Scientist: What is the target, and where does the binder sit?

Colleague: It is a helicase associated domain-containing protein from Microbacterium humi, possibly just one domain of it. The site spans several helices and nearby loops, with many charged side chains.

Scientist: The target sequence is MQNDVQILIGQFLNASDGTSRAFAEAEQAFHRGVETQGSRRMRRWVATVNCLDRFVLAERRMPRENRRLAPGEIGEQEKSLASWVRYQRRPATRNGHCEYQSRRLEIVDGFQWDPLGEAQRELATQYAEFFTRFGRAPRYRAEAPEERRLANWAAKRRQLAMRGALSAQEVERLRAAGVPVPRRRR

The starting binder, a nanobody numbered sequentially along its chain, is QVQLVESGGGPVEAGGSLRLSCAASGRTLGLKQMAWFRQAPGKEREFLSVLSLSFGSTSIADSVKGRFTMSRDPAKITVYLQMNGLKPEDTAVYYCAATRRYLGYLGLKDSDFADWGQGTQVTVSS

The predicted pose of the binder on its target:
Amino acid sequence: MQNDVQILIGQFLNASDGTSRAFAEAEQAFHRGVETQGSRRMRRWVATVNCLDRFVLAERRMPRENRRLAPGEIGEQEKSLASWVRYQRRPATRNGHCEYQSRRLEIVDGFQWDPLGEAQRELATQYAEFFTRFGRAPRYRAEAPEERRLANWAAKRRQLAMRGALSAQEVERLRAAGVPVPRRRR
Amino acid sequence: QVQLVESGGGPVEAGGSLRLSCAASGRTLGLKQMAWFRQAPGKEREFLSVLSLSFGSTSIADSVKGRFTMSRDPAKITVYLQMNGLKPEDTAVYYCAATRRYLGYLGLKDSDFADWGQGTQVTVSS
């Protein structure tokens, strides 16, 4: 168990939020190997987040459930962890977390609440900075792989925007980054 | 938590060179960028350089461009600052910093970074 988990437990053992306190107590008992109190759902949640920590420590990556791979390329335990992580990210599930649960997930190495959105924001930033540095858009046939990646990304995002597959906010972020997305005519 | 440990500082004569190292350990999987800052006595921390851990690309502050180069060890989460043509005004404590948010390369300030090393002293004599 990493020092961050012990610090988090300590922060919540005296918390006024009774649910967060109960989770901290359940996790402390879990690590001490003593009989835990608290609901079966609470104990299962604590066991699962610790299983995730152990996976990340051993594999040095988040678990995968890539459905495009052939059956059997990812073990059932790894798929179960990946599915559990995706479930924690769902807005309704996230909104139902106590503060301890939210903070506990945030200290799992490599965990992100919105990994796909973060990736899109990172690429938008890189695209904007490319234009600032070079005075031109990234080119599809550039020698540098990073430049080709930005050009291909922008083309795909523009395609999605033109089909109406992106929210208005997403389209505005693309325009702010310098991706040429036509506005509706008239 | 992540720990950042700087090394390679020390005394050096003007015109000389040093290579600083910063090794990251602990919860390193989510780190996105690492940076070098310095702080001379009585001055604010000054941004020097940033590196993307995913892409390996770097940016160097104009004040040290051409003299300082940032790089990384591809096998581990370790970054370097190669400092050439050192001047007495380069005398400072040099800090390593890291972030889990991709910040880009422009307009970076010390408040943008959540994790810091303890610093290593560089002293350039005339």

How are variants compared?

Colleague: Each is judged against the template, the best design so far. All structures and binding outcomes are computed from modelled interfaces, not measured.

Scientist: What comes of L to Y at position 103 and Y to S at position 105, both in CDR3?

Colleague: The variant ranks better and becomes the template. Binder Y105 lay against target E129 and hydrogen-bonded to it through the backbone. Serine keeps that bond and adds a side-chain one, so a short hydroxyl may suit this carboxylate. Position 103 only grazes E129 either way, though neither replacement is isolated.

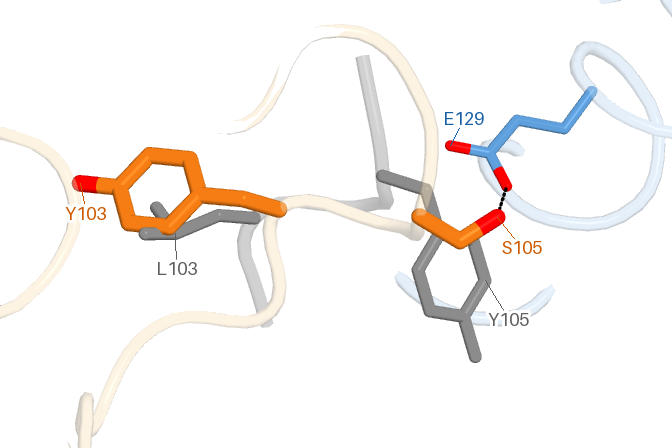
Binder positions 103 and 105 change to Y and S near target E129, with old side chains gray, new ones orange and target residues blue. Only one of the repeated predictions is pictured each time, with dashes for its possible hydrogen bonds; the discussion ignores those that don't recur across predictions.

Scientist: And F to Y at position 55, in CDR2, with L to S at position 106, in CDR3?

Colleague: The calculation strongly disfavors it and finds no reliable binding arrangement. Binder F55 rests against target E122, L123 and Q126, while binder L106 covers target E129, T132 and R133. Serine offers much less nonpolar surface, a plausible cost, but either replacement could be responsible.

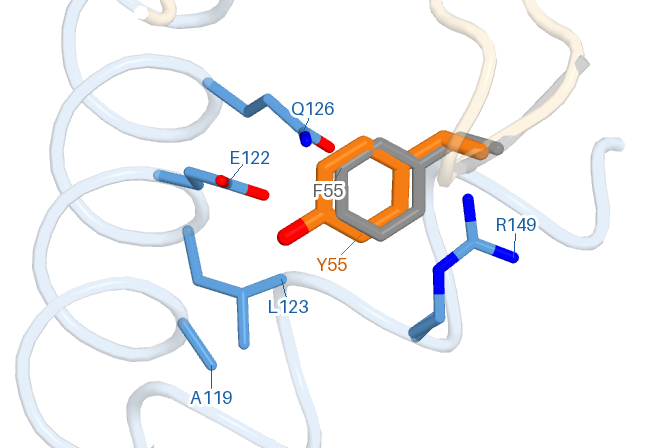
F to Y at position 55, overlaid on the template pose near target E122, L123 and Q126.

Scientist: What about R to Y at position 27, in CDR1, and G to T at position 104, in CDR3?

Colleague: That ranks far worse, with no dependable placement. Binder R27 forms a salt bridge with target D4 and hydrogen-bonds to Q2 and the I107 backbone. Tyrosine cannot supply that charge. Binder G104 hardly meets the target, but threonine might restrict the loop.

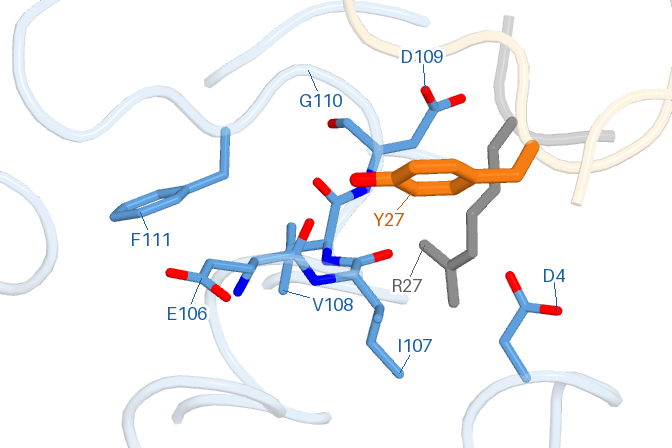
R to Y at position 27, overlaid on the template pose near target D4, I107 and D109.

Scientist: Suppose we take S to Y at position 105 and L to D at position 106?

Colleague: This is expected to be a much weaker binder, and its position is unresolved. Both original residues hydrogen-bond to target E129. The starting design accommodated Y105, so suspicion falls on aspartate, which would bring negative charge beside that glutamate.

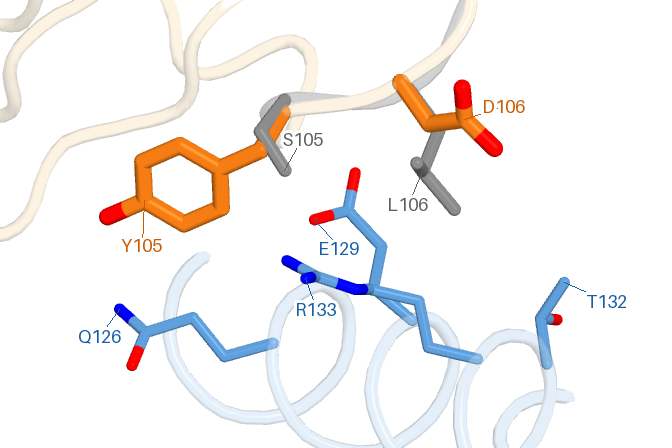
Y105 and D106 replace binder S and L, overlaid on the template pose near target E129, T132 and R133.

Scientist: How does G to Q at position 26, in CDR1, fare with Y to M at position 103?

Colleague: It ranks far worse and has no trustworthy pose. Binder G26 only brushes target R60 and D109, as binder Y103 does E129. Such faint contacts don't explain the result.

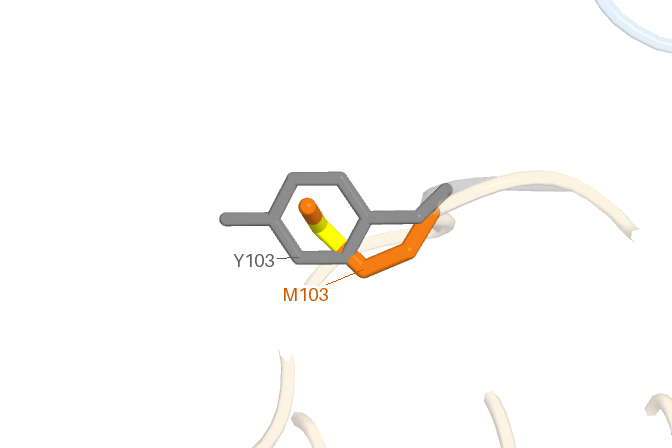
Y to M at position 103, overlaid on the template pose with no target residue close enough to draw.

Scientist: What happens with S to F at position 105 and L to R at position 106?

Colleague: The pair is heavily disfavored, leaving the complex uncertain. Phenylalanine lacks the hydroxyl that binder S105 offers target E129. Arginine could in principle pair with E129, but it puts charge where leucine lay against target T132 and R133, and the latter might repel it.

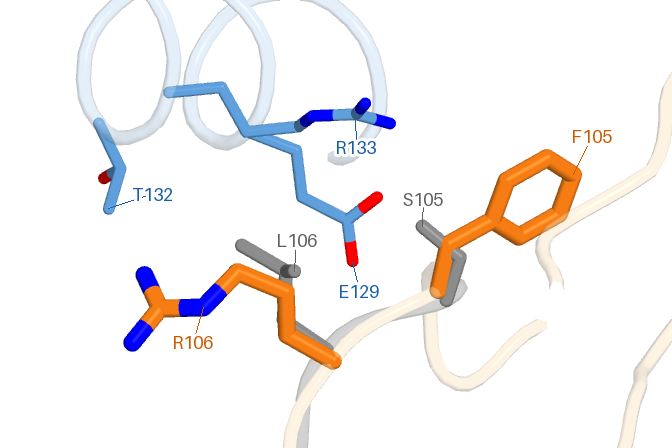
F105 and R106 replace binder S and L, overlaid on the template pose near target E129, T132 and R133.

Scientist: In CDR1, what about L to T at position 29 and G to R at position 30?

Colleague: A far weaker binder is expected, with no convincing fit. Binder L29 nestles against target V56, R60, R61 and D109, and threonine would cover less of that patch. Binder G30 skims target D109 and G110, where arginine may lack room.

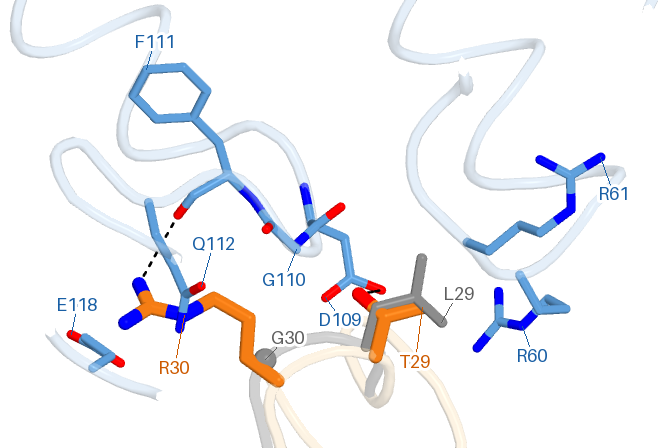
T29 and R30 replace binder L and G near target R60, R61, D109 and G110.

Scientist: And K to H at position 32, in CDR1, with S to V at position 105?

Colleague: It ranks far worse, without a settled pose. Binder K32 forms a salt bridge with target E122, which the shorter, mostly neutral histidine is unlikely to preserve. Valine cannot make serine's side-chain hydrogen bond to target E129. Either loss may matter.

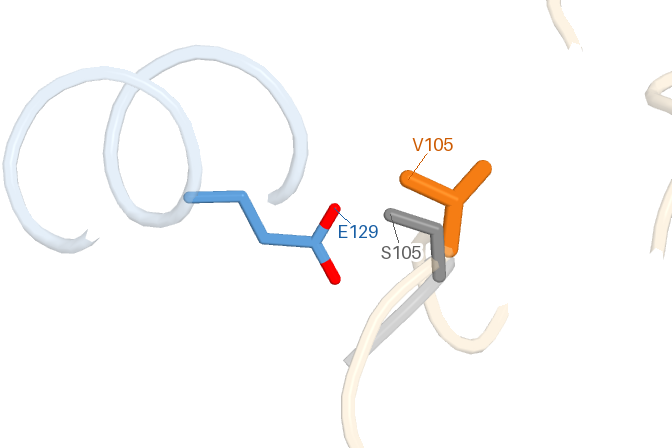
S to V at position 105, overlaid on the template pose near target E129.

Scientist: What about L to I at position 29, F to Y at position 55 and Y to L at position 103?

Colleague: The calculation favors this variant, and all three carry forward. Binder I29 keeps its backbone bond to target D109, trading contact with V56 for G110. Binder Y55 loses target L123 but hydrogen-bonds to E122, as its hydroxyl allows. Position 103 stays peripheral.

Elsewhere, binder R100 gains a salt bridge with target D109 and binder Y102 a hydrogen bond to target Q126, while binder K32 lies less snugly against E122. Credit cannot be divided, but tolerance of Y55 here points to S106 as the earlier problem.

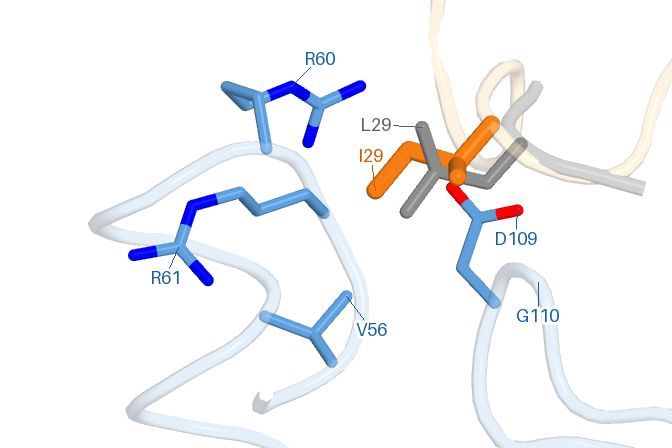
L to I at position 29, near target V56, R60, R61, D109 and G110.

Scientist: Then I to L at position 29 and Y to L at position 55?

Colleague: That ranks worse, so the template stays. Position 29 keeps the same contacts. Binder L55 still touches target Q126 but loses both the contact and the hydrogen bond with E122, and binder Y102 loses its bond to Q126. This suggests position 55 matters more here.

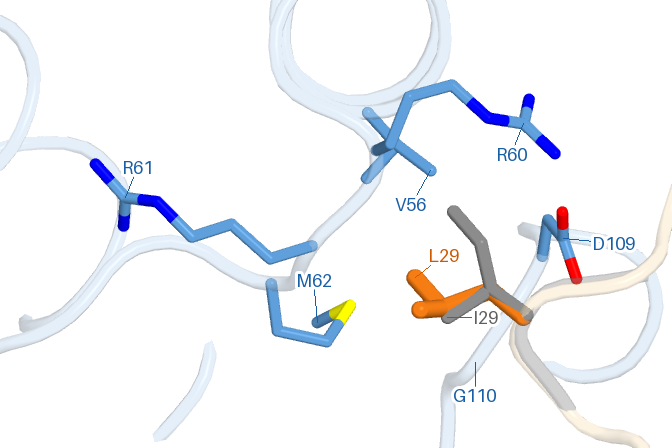
I to L at position 29, near target R60, R61, D109 and G110.

Scientist: How about I to Y at position 29 and S to T at position 105?

Colleague: It is expected to be a stronger binder and becomes the template. Binder Y29 reaches target V56 while retaining R60, R61, D109 and G110, so the broad ring may cover this patch more fully. Binder T105 preserves the hydroxyl and the bonds to target E129.

Binder Y102 swaps its bond to target Q126 for a backbone bond to R121, and binder R27 loses its bond to target I107. The gain belongs to the pair.

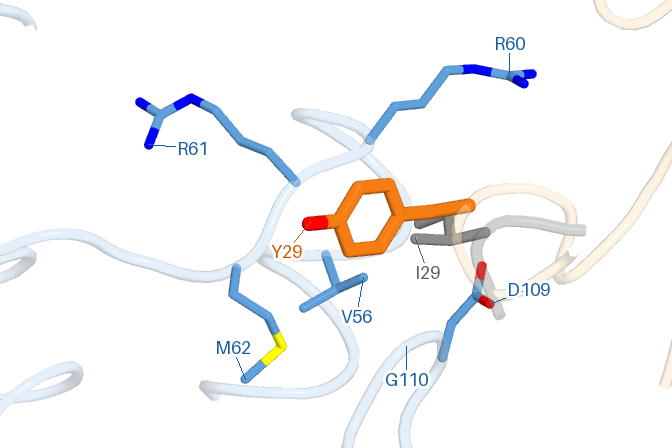
I to Y at position 29, near target V56, R60, R61 and D109.

Scientist: What of S to E at position 59, in CDR2, and R to Y at position 101, in CDR3?

Colleague: The variant is strongly disfavored and cannot be placed reliably. Binder S59 has no consistent target contact, and binder R101 sits near target R121, so removing its charge might have seemed helpful. The contacts leave this unexplained.

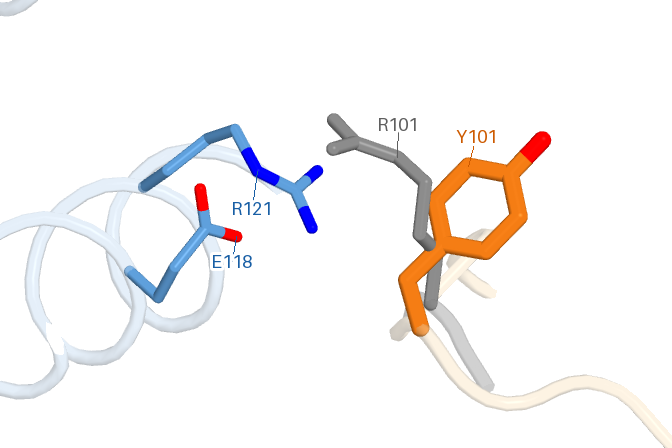
R to Y at position 101, overlaid on the template pose near target E118 and R121.

Scientist: And R to M at position 27 with K to R at position 32?

Colleague: It ranks far worse, with no clear pose. Binder R27 now forms salt bridges with target D4 and D53, which neutral methionine cannot do. Arginine at 32 keeps lysine's charge, but may fit target E122 differently.

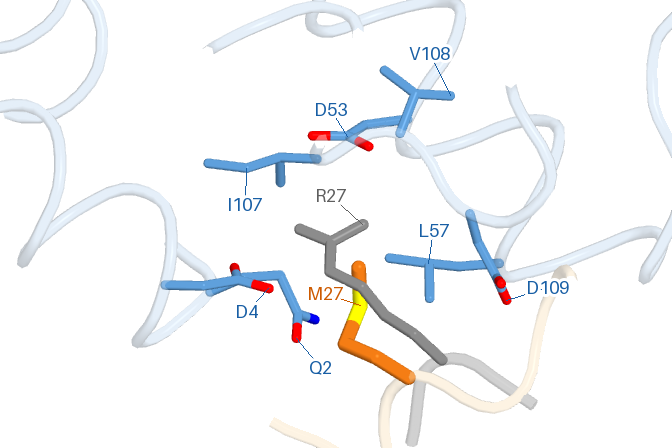
R to M at position 27, overlaid on the template pose near target Q2, D4, D53 and D109.

Scientist: What if R to F at position 27 accompanies K to R at position 32?

Colleague: Again a much weaker binder is expected, its placement uncertain. A nonpolar ring cannot balance the target's aspartates either. Because both variants contain R32, however, lost charge at 27 remains only a likely cause.

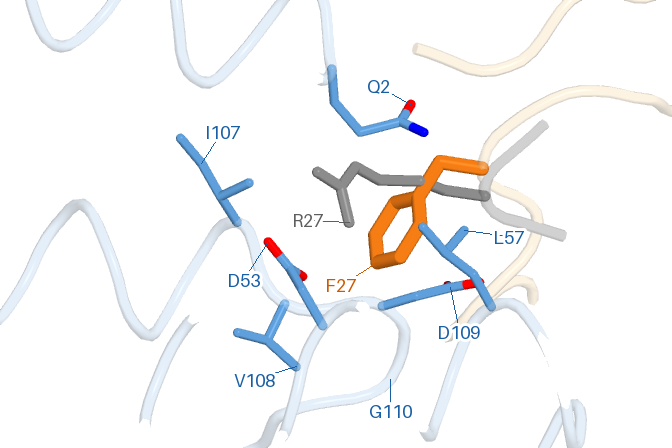
R to F at position 27, overlaid on the template pose near target Q2, D53 and D109.

Scientist: What about G to N at position 30, R to K at position 101 and Y to A at position 102?

Colleague: The calculation heavily disfavors them and yields no credible arrangement. Alanine removes the binder ring lying along target E122, T125 and Q126. Asparagine may disturb the backbone bond from binder G30 to target D109, while lysine leaves positive charge near target R121.

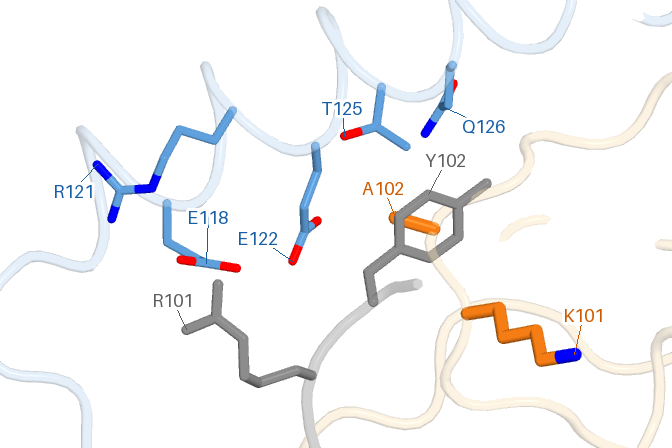
K101 and A102 replace binder R and Y near target R121, E122, T125 and Q126.

Scientist: And R to P at position 27 with Y to R at position 29?

Colleague: This ranks far worse and finds no secure position. Proline removes the charge facing target D4 and D53 and constrains the backbone. Arginine replaces the ring beside target R60 and R61, where it could be repelled.

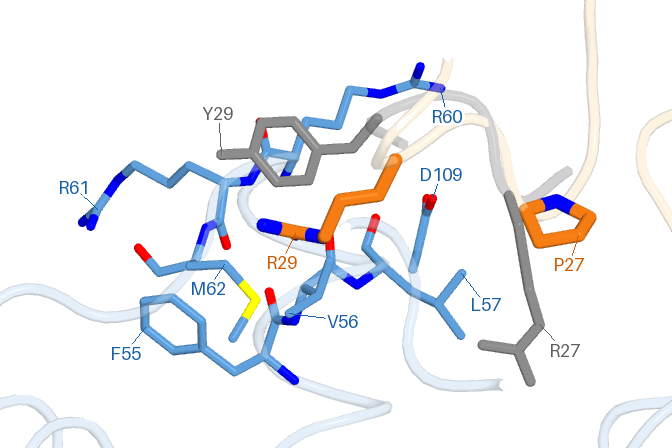
P27 and R29 replace binder R and Y, overlaid on the template pose near target V56, R60, R61 and D109.

Scientist: What follows from T to Y at position 28, G to H at position 30 and G to D at position 104?

Colleague: A far weaker binder is expected, with no well-defined complex. Binder T28 and G30 both hydrogen-bond through their backbones to target D109, and bulky rings may distort that stretch. Aspartate at 104 would also add negative charge near target E129.

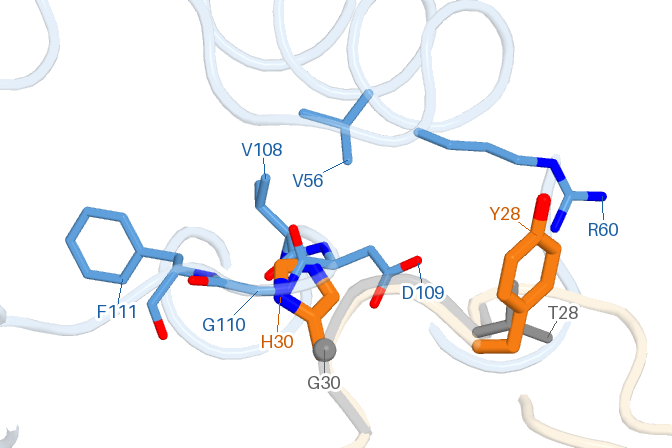
Y28 and H30 replace binder T and G, overlaid on the template pose near target R60, D109 and G110.

Scientist: Which design comes out best overall?

Colleague: The one carrying Y29, Y55 and T105, with position 103 back at leucine. It ranks far better than the start, and its predicted interface is confident. Its sequence is QVQLVESGGGPVEAGGSLRLSCAASGRTYGLKQMAWFRQAPGKEREFLSVLSLSYGSTSIADSVKGRFTMSRDPAKITVYLQMNGLKPEDTAVYYCAATRRYLGTLGLKDSDFADWGQGTQVTVSS

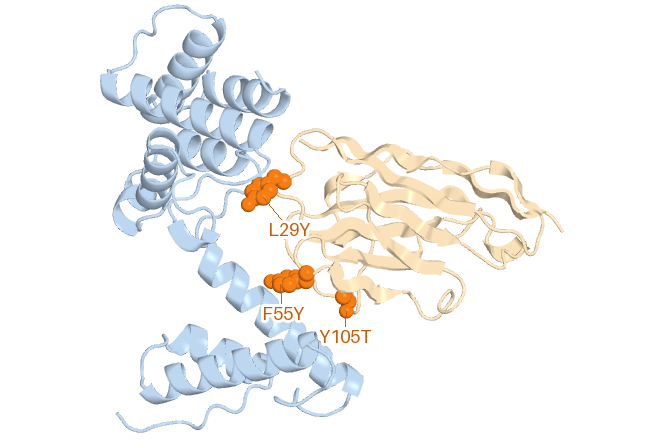
The whole final complex, with the target pale blue, the binder pale orange and side chains that differ from the start as orange spheres.

Scientist: So what does this target want from a binder?

Colleague: The predictions favor positive side chains facing its acidic residues: binder R27 at target D4 and D53, K32 at E122, and R100 at D109. Binder positions 28 to 30 hold D109 through their backbone, with a large uncharged residue, preferably tyrosine, at 29 against target V56, R60 and R61.

Along the helix bearing target E122 and E129, they favor binder tyrosines at 55 and 102, a small hydroxyl side chain at 105 and leucine at 106.

They argue against removing the charge at 27, making 106 polar or charged, stripping the ring from 102, or enlarging the glycines at 26, 30 and 104. Those cautions are inferences, since every variant combines replacements.